User: The target is a bacterial head decoration protein, and the starting design is a 93-residue minibinder.

Target sequence: MTSKETFTHYQPLGNSDPAHTATAPGGLSAKAPAMTPLMLDTSSRKLVAWDGTTDGAAVGILAVAADQTSTTLTFYKSGTFRYEDVLWPEAASDETKKRTAFAGTAISIV

Starting design: GPPEYELSYEDGKMELVLYDENGNELVIYFKDQEDVQLDPEKHQIIFELKDGSKRIFPLSPGETKEQMIQFAAELQYRMIRFKRRIEKELAAQ

Here is the predicted structure of the unmutated complex.
């Protein structure tokens, strides 16, 4: 099998399914890859990985990989993302819970 | 046009090829790559490899921090989507 996708220009805003990013203080306890769901830690007011179990807590999706030394996280605050492209935490076992994790935010899971 | 990049799969090899403003290539194999990072102060995308080494792709000095962030985010998203699509297609045989 052979597959190729070519992107013909070098512009940050050039995709057909735009998502908007923001930055906020980071409180990661370990390395997290891009597409990790994020929640706000209510005591520190910093973004951490979504635990997969607290309903309604997901507020964003990590846009650039980061770790416990990252004082600022870059995350998607809006956009439409495929369910299979998101790196759901292992604790999140219920597909319906994951598909509705961002309900009420500007993020849609399809 | 500015530099382009490609994502490709052939014969078990999945790779990203980036082209800088001068047409120079940087090739990153997905199997070797651990993380994609951005250093906005140095205008660099940093590919952290599983063996601990790093490969650097220069971004234009004229780009704003916001433009560089958007590029890094889109690149990572497209790499993730491409890898998952290929893995799904291979699993379906």
């Amino acid at each position: 099998m052979t597959s190729k996708e070519t992107f013909t220009h070098y512009q940050p805003l050039g995709n057909s399914d735009p998502a908007h990013t923001a930055t906020a203080p980071g409180g990661l306890s370990a390395k997290a890859p891009a597409m990790t769901p994020l929640m706000l830690d209510t005591s520190s007011r910093k973004l951490v990985a979504w635990d997969g179990t607290t309903d309604g807590a997901a507020v964003g999706i990590l846009a650039v990989a980061a770790d416990q030394t990252s004082t600022t996280l870059t995350f998607y605050k809006s956009g439409t993302f495929r369910y299979e492209d998101v790196l759901w935490p292992e604790a999140a076992s219920d597909e319906t819970k994951k598909r509705t994790a961002f309900a009420g935010t500007a993020i849609s899971i399809v | 046009g500015p530099p382009e990049y490609e994502l490709s799969y052939e014969d078990g090899k999945m790779e990203l090829v980036l082209y800088d403003e001068n047409g120079n290539e940087l090739v990153i194999y997905f199997k070797d790559q651990e993380d994609v990072q951005l250093d906005p102060e140095k205008h660099q995308i940093i590919f952290e490899l599983k063996d601990g080494s790093k490969r650097i792709f220069p971004l234009s000095p004229g780009e704003t921090k916001e433009q560089m962030i958007q590029f890094a985010a889109e690149l990572q998203y497209r790499m993730i989507r491409f890898k998952r699509r290929i893995e799904k297609e291979l699993a379906a045989q």

How does the binder sit?

Expert: Its first strand pairs with the target's N-terminal strand, with binder Y5, L7 and Y9 making backbone hydrogen bonds to target F7, E5 and S3. Its helix lies across target A34, M35, A63 and F81, while binder E34 and D35, on another strand, form salt bridges with target K31. All structures and outcomes here are model predictions, untested by experiment.

User: Is I80Y/R81Y in the binder predicted to strengthen or weaken binding?

Expert: Neither; predicted binding stays about the same. On the helix, Y80 trades target A34 for F81 and hydrogen bonds to R82 and D85. Y81 reaches target T80 but gives up a salt bridge to D85. The gains and losses may cancel, and the start remains the running best.

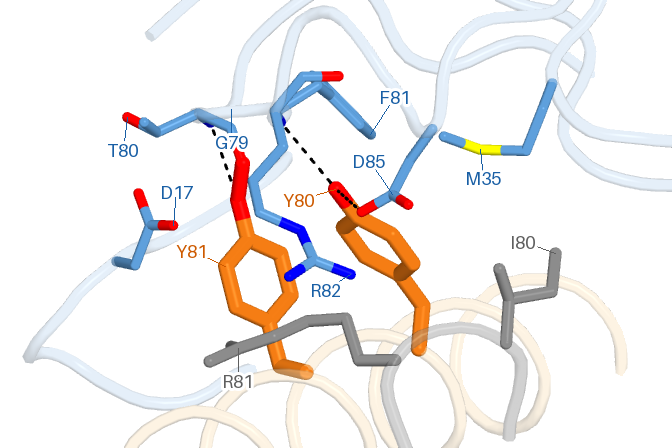
I80Y/R81Y near target M35, T80, F81, R82 and D85, with old side chains gray, new ones orange and target residues blue. Each close-up shows one of several predicted models, with close polar atoms joined by dashes; the description keeps to bonds found in a majority of the models.

User: Is the E4Q/I86T design a stronger binder?

Expert: No, it is predicted to bind about as well. Loop residue 4 leaves target T8 and only grazes F7, while threonine at helix position 86 rests against target M1 as isoleucine does.

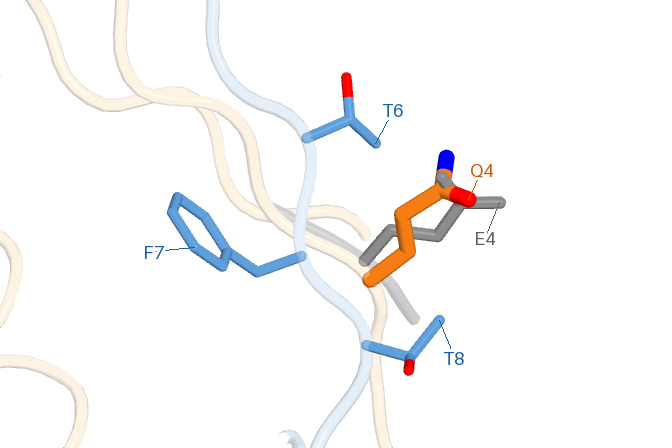
E4Q beside target T6, F7 and T8.

User: Tighter or looser binding after E63V/Q76M?

Expert: Looser, by prediction. In the running best, loop residue E63 has no stable target contact and helix residue Q76 lies against target A34. The new design cannot be placed reliably, so its contacts offer no explanation.

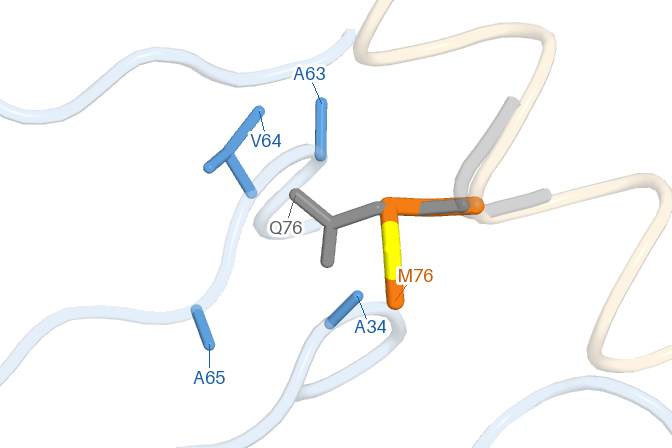
Q76M near target A34, A63, V64 and A65.

User: Is binding impaired by E10Q/R78N?

Expert: No, predicted binding is preserved. Strand residue 10 eases away from target T2, but the shorter N78 on the helix still meets target F7.

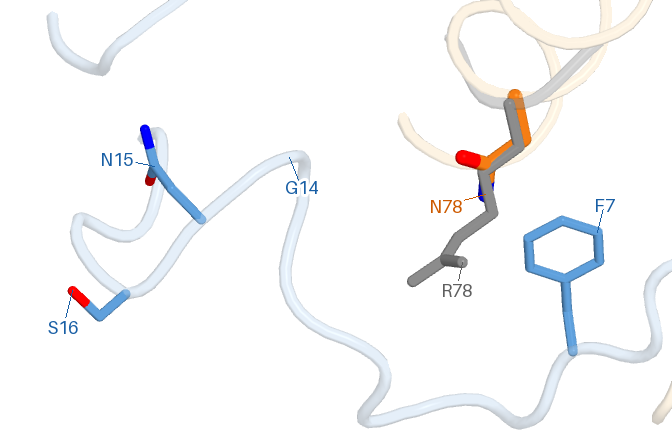
R78N with target F7, G14, N15 and S16.

User: Does P58Y undermine what the running best already does well?

Expert: No, it keeps pace in the predictions. Neither proline nor tyrosine at this strand position makes lasting contact with the target.

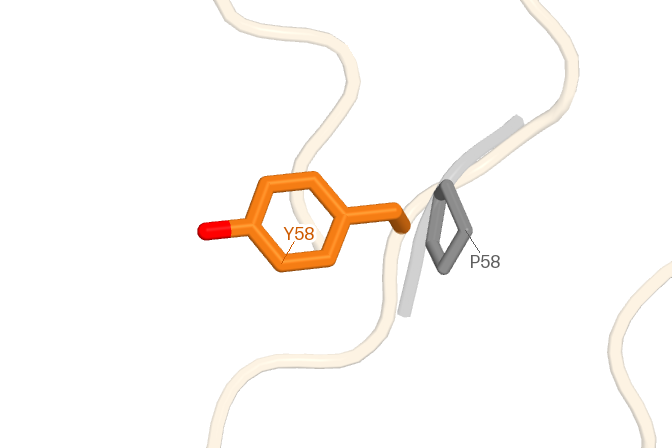
P58Y, with no target residue close enough to draw.

User: Should P3I strengthen or weaken binding?

Expert: It is predicted to weaken it. Loop residue P3 has no consistent target contact, and the new design's placement is uncertain. Proline's rigidity may help set up the neighboring strand, but that is conjecture.

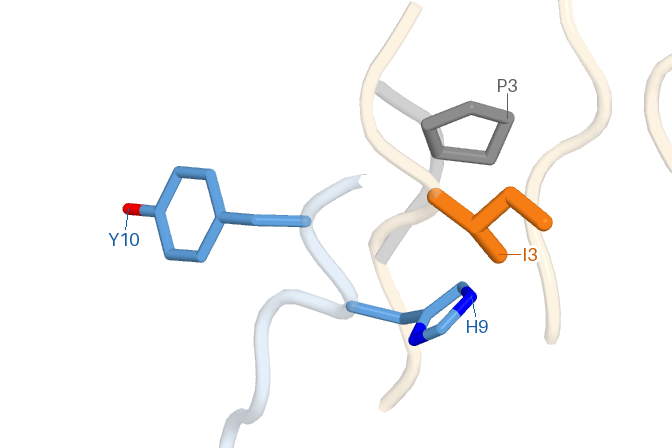
P3I near target H9 and Y10.

User: Does Q76S make a stronger binder?

Expert: Yes, it is predicted to be stronger, and it becomes the running best. Glutamine leans on target A34, whereas serine only brushes A34 and A63. Binder E48 also gains a salt bridge to target K31. A small side chain may let the helix settle more comfortably.

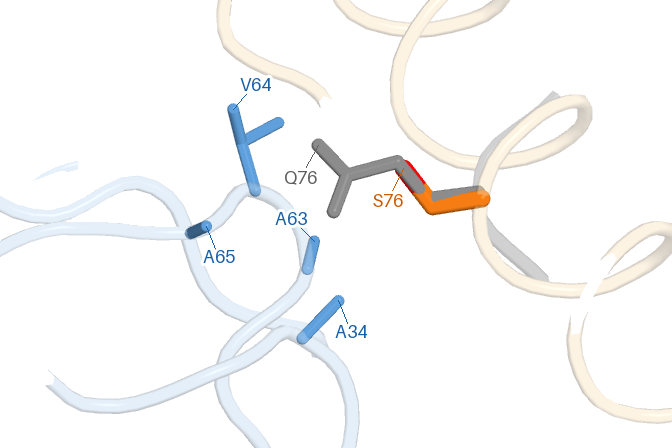
Q76S near target A34, A63, V64 and A65.

User: Tighter or looser with Y77Q/R84Y?

Expert: Much looser, by prediction. In the running best, Y77 sits against target M35 and F81 and hydrogen-bonds to D85, while R84 bonds to the backbone of target E84. The new design has no reliable placement. Losing aromatic packing is a plausible cause, but both helix positions change together.

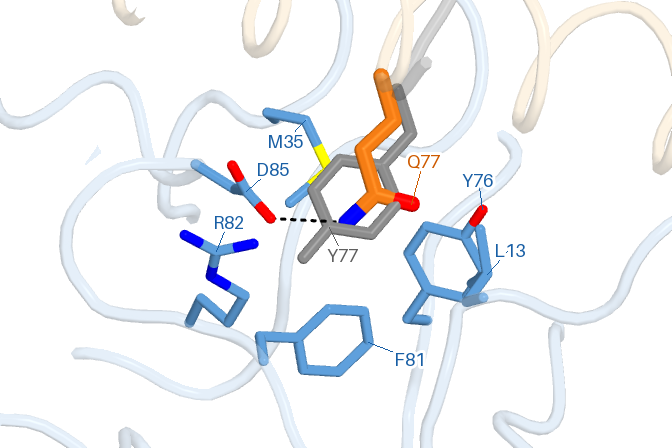
Y77Q among target L13, M35, F81 and D85.

User: Does E6T/I69K impair binding?

Expert: No, modelled binding holds. Strand residue 6 exchanges a salt bridge with target K4 for a hydrogen bond to target T6, perhaps an even trade. Helix residue 69 only skims the target either way.

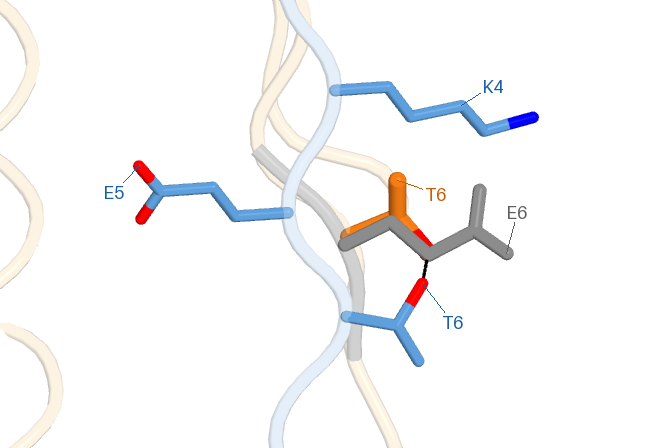
E6T beside target K4, E5 and T6.

User: Does E4G/I86A undermine the running best?

Expert: No, its predicted binding keeps pace. Loop residue 4 loosens against target T8, and helix residues 86 and 90 lose target M1, suggesting that these contacts contribute little.

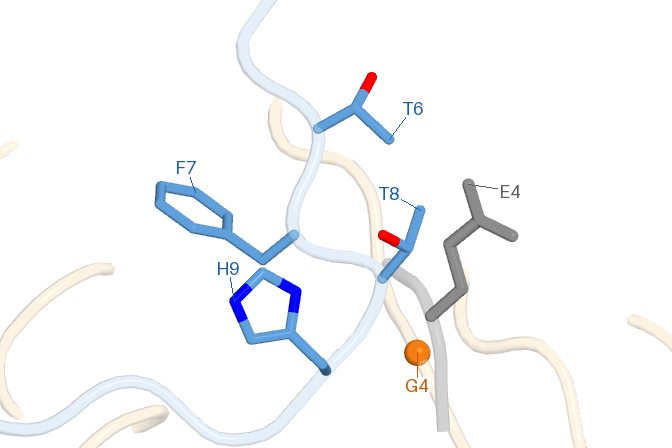
E4G near target T6, F7, T8 and H9.

User: Is Q70Y/R78W expected to strengthen or weaken binding?

Expert: It is expected to weaken it. On the helix, residue 70 shifts from grazing target T21 to grazing L13, and W78 keeps the contact with target F7. Binder Y77 loses target F81, so the added bulk may disturb nearby packing.

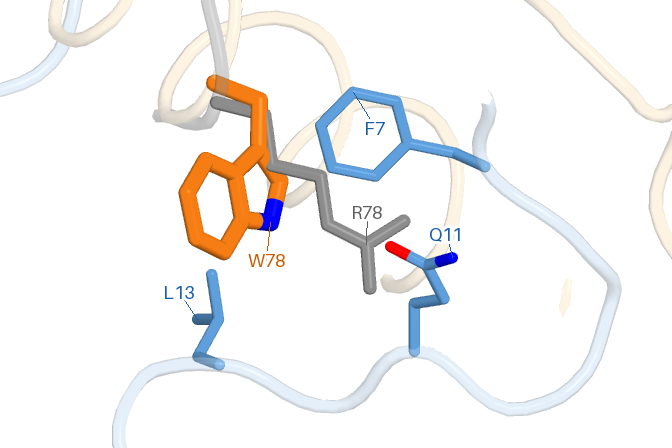
R78W with target F7, Q11 and L13.

User: Is D35L/I69N a stronger binder?

Expert: Yes, it is predicted to be far stronger, and both replacements join Q76S in the running best. L35 gives up the salt bridge to target K31 and nestles against K31, P33 and A65, while neighboring binder V36 gains a backbone hydrogen bond to A65. N69 hydrogen-bonds to target T74, which isoleucine hardly reaches. Either replacement could be responsible.

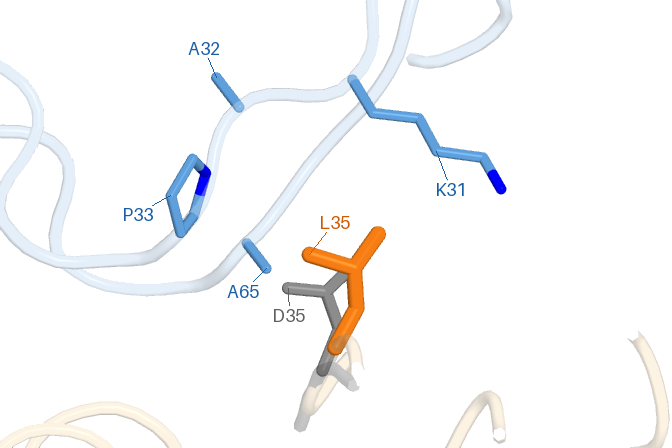
D35L beside target K31, A32, P33 and A65.

User: Tighter or looser after L35S?

Expert: Looser, in the model, so L35 stays. Serine loses target K31 and P33 and scarcely reaches A65. This suggests that the patch rewards nonpolar bulk, which suits proline, alanine and lysine's hydrocarbon stem.

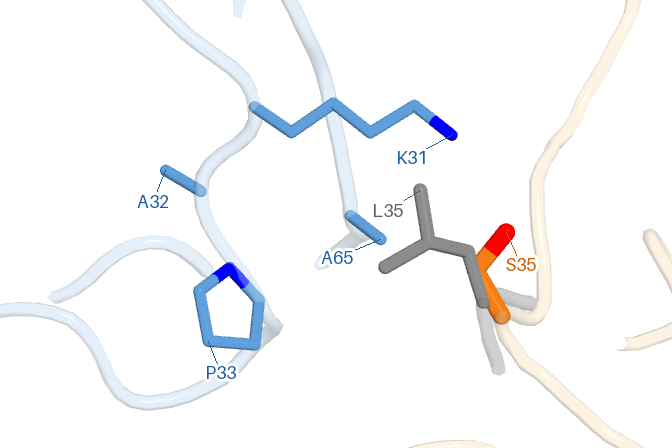
L35S beside target K31, A32, P33 and A65.

User: Is binding impaired by F71H/A73F?

Expert: Yes, predicted binding is impaired. On the helix, H71 keeps target H9 and adds Y10, and F73 spreads across target A34, M35, A63, Y76 and F81. However, binder V36 and N69 lose their hydrogen bonds to the target. The large ring at 73 may prop the surfaces apart, though its effect is not isolated.

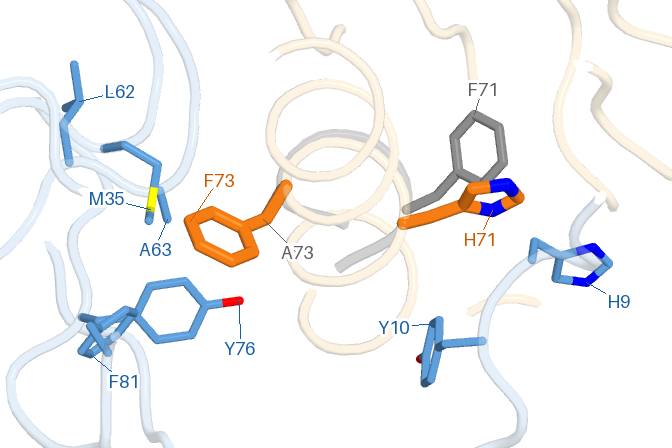
F71H/A73F with target H9, Y10, M35, A63, Y76 and F81.

User: Does P2G/Y5F undermine the running best?

Expert: No, it is predicted to keep pace. Loop residue 2 loses most of its contact with target H9 and Y10. F5 retains both packing and backbone pairing with target F7, so the tyrosine hydroxyl looks dispensable.

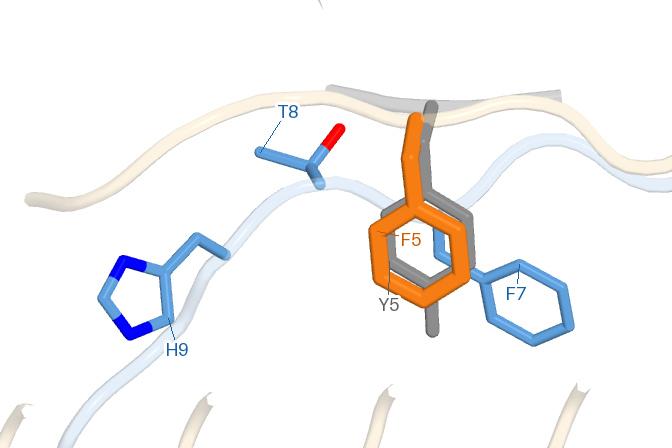
Y5F beside target F7, T8 and H9.

User: Is F82Y predicted to strengthen or weaken binding?

Expert: Neither; predicted binding is about the same, so the running best is unchanged. F82 on the helix lies against target S3 and E5. Tyrosine keeps E5 and hydrogen-bonds to S3, which may only repay the cost of taking its hydroxyl out of water.

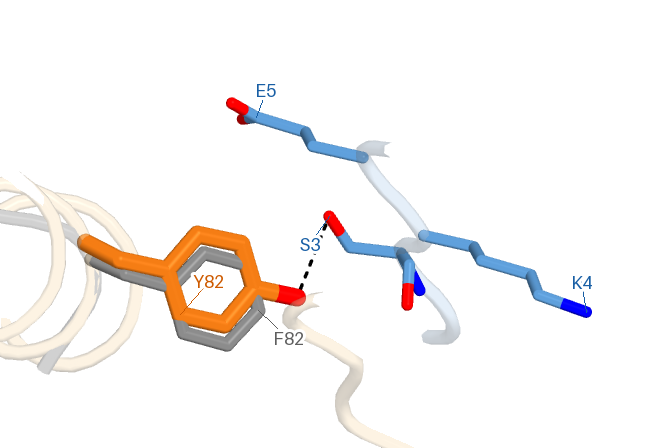
F82Y near target S3, K4 and E5.

User: Is Q37M/F82Y a stronger binder?

Expert: Yes, it is computed to be stronger and becomes the running best. On the strand, Q37 touches target A65, whereas methionine extends along A65, A66 and D67. Y82 again bonds to target S3. Since F82Y alone changes little, methionine's broader packing probably supplies the gain, although the pair could cooperate.

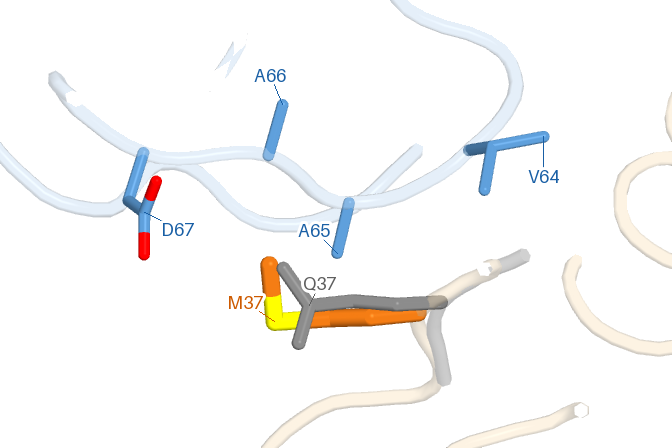
Q37M alongside target V64, A65, A66 and D67.

User: Tighter or looser after Y9F?

Expert: Neither, really, by prediction, so Y9 stays. Both rings rest on target M1, and the backbone pairing with target S3 needs no hydroxyl on the ring.

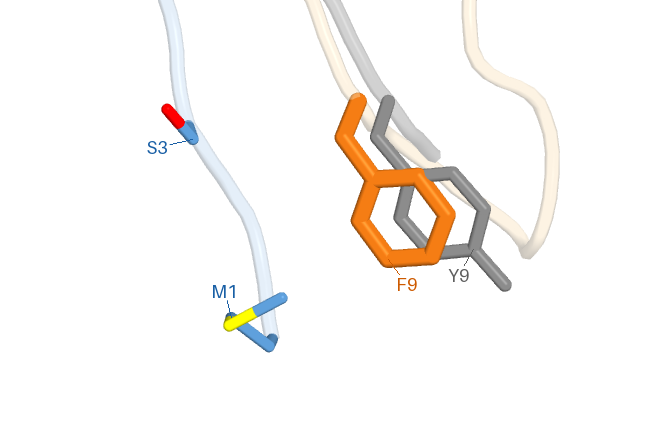
Y9F beside target M1 and S3.

User: Which design is best overall?

Expert: The one carrying D35L/Q37M/I69N/Q76S/F82Y. It is predicted to bind far better than the start, with a confidently modelled interface.

Final design: GPPEYELSYEDGKMELVLYDENGNELVIYFKDQELVMLDPEKHQIIFELKDGSKRIFPLSPGETKEQMNQFAAELSYRMIRYKRRIEKELAAQ

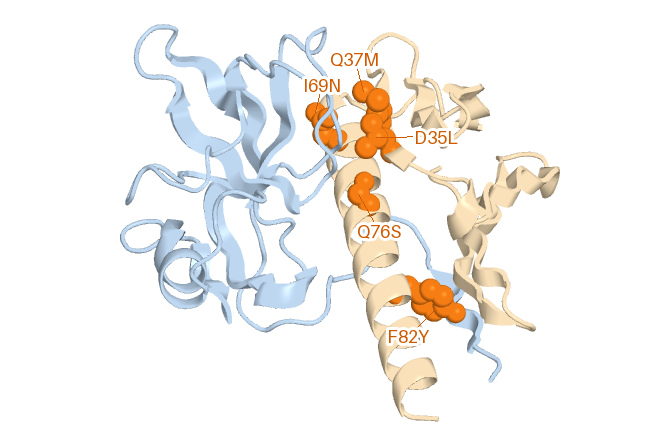
The final complex, with the target pale blue, the binder pale orange and side chains that differ from the start as orange spheres.

User: What does this target want from a binder?

Expert: The predictions favor nonpolar side chains at binder positions 35 and 37: leucine against target K31, P33 and A65, and methionine along target A65 to D67. On the helix they favor a small serine at 76. They also support a hydrogen-bonding asparagine at 69, a small alanine at 73 and an aromatic tyrosine at 77 against target M35 and F81, though that evidence comes from paired replacements.

Binder positions 5, 7 and 9 pair with the target's N-terminal strand through their backbones, and either tyrosine or phenylalanine serves at 5, 9 and helix position 82. The predictions disfavor serine at 35 and isoleucine at 3, along with E63V/Q76M, Q70Y/R78W, F71H/A73F and especially Y77Q/R84Y. They argue against adding bulk to the helix at the expense of existing packing and hydrogen bonds.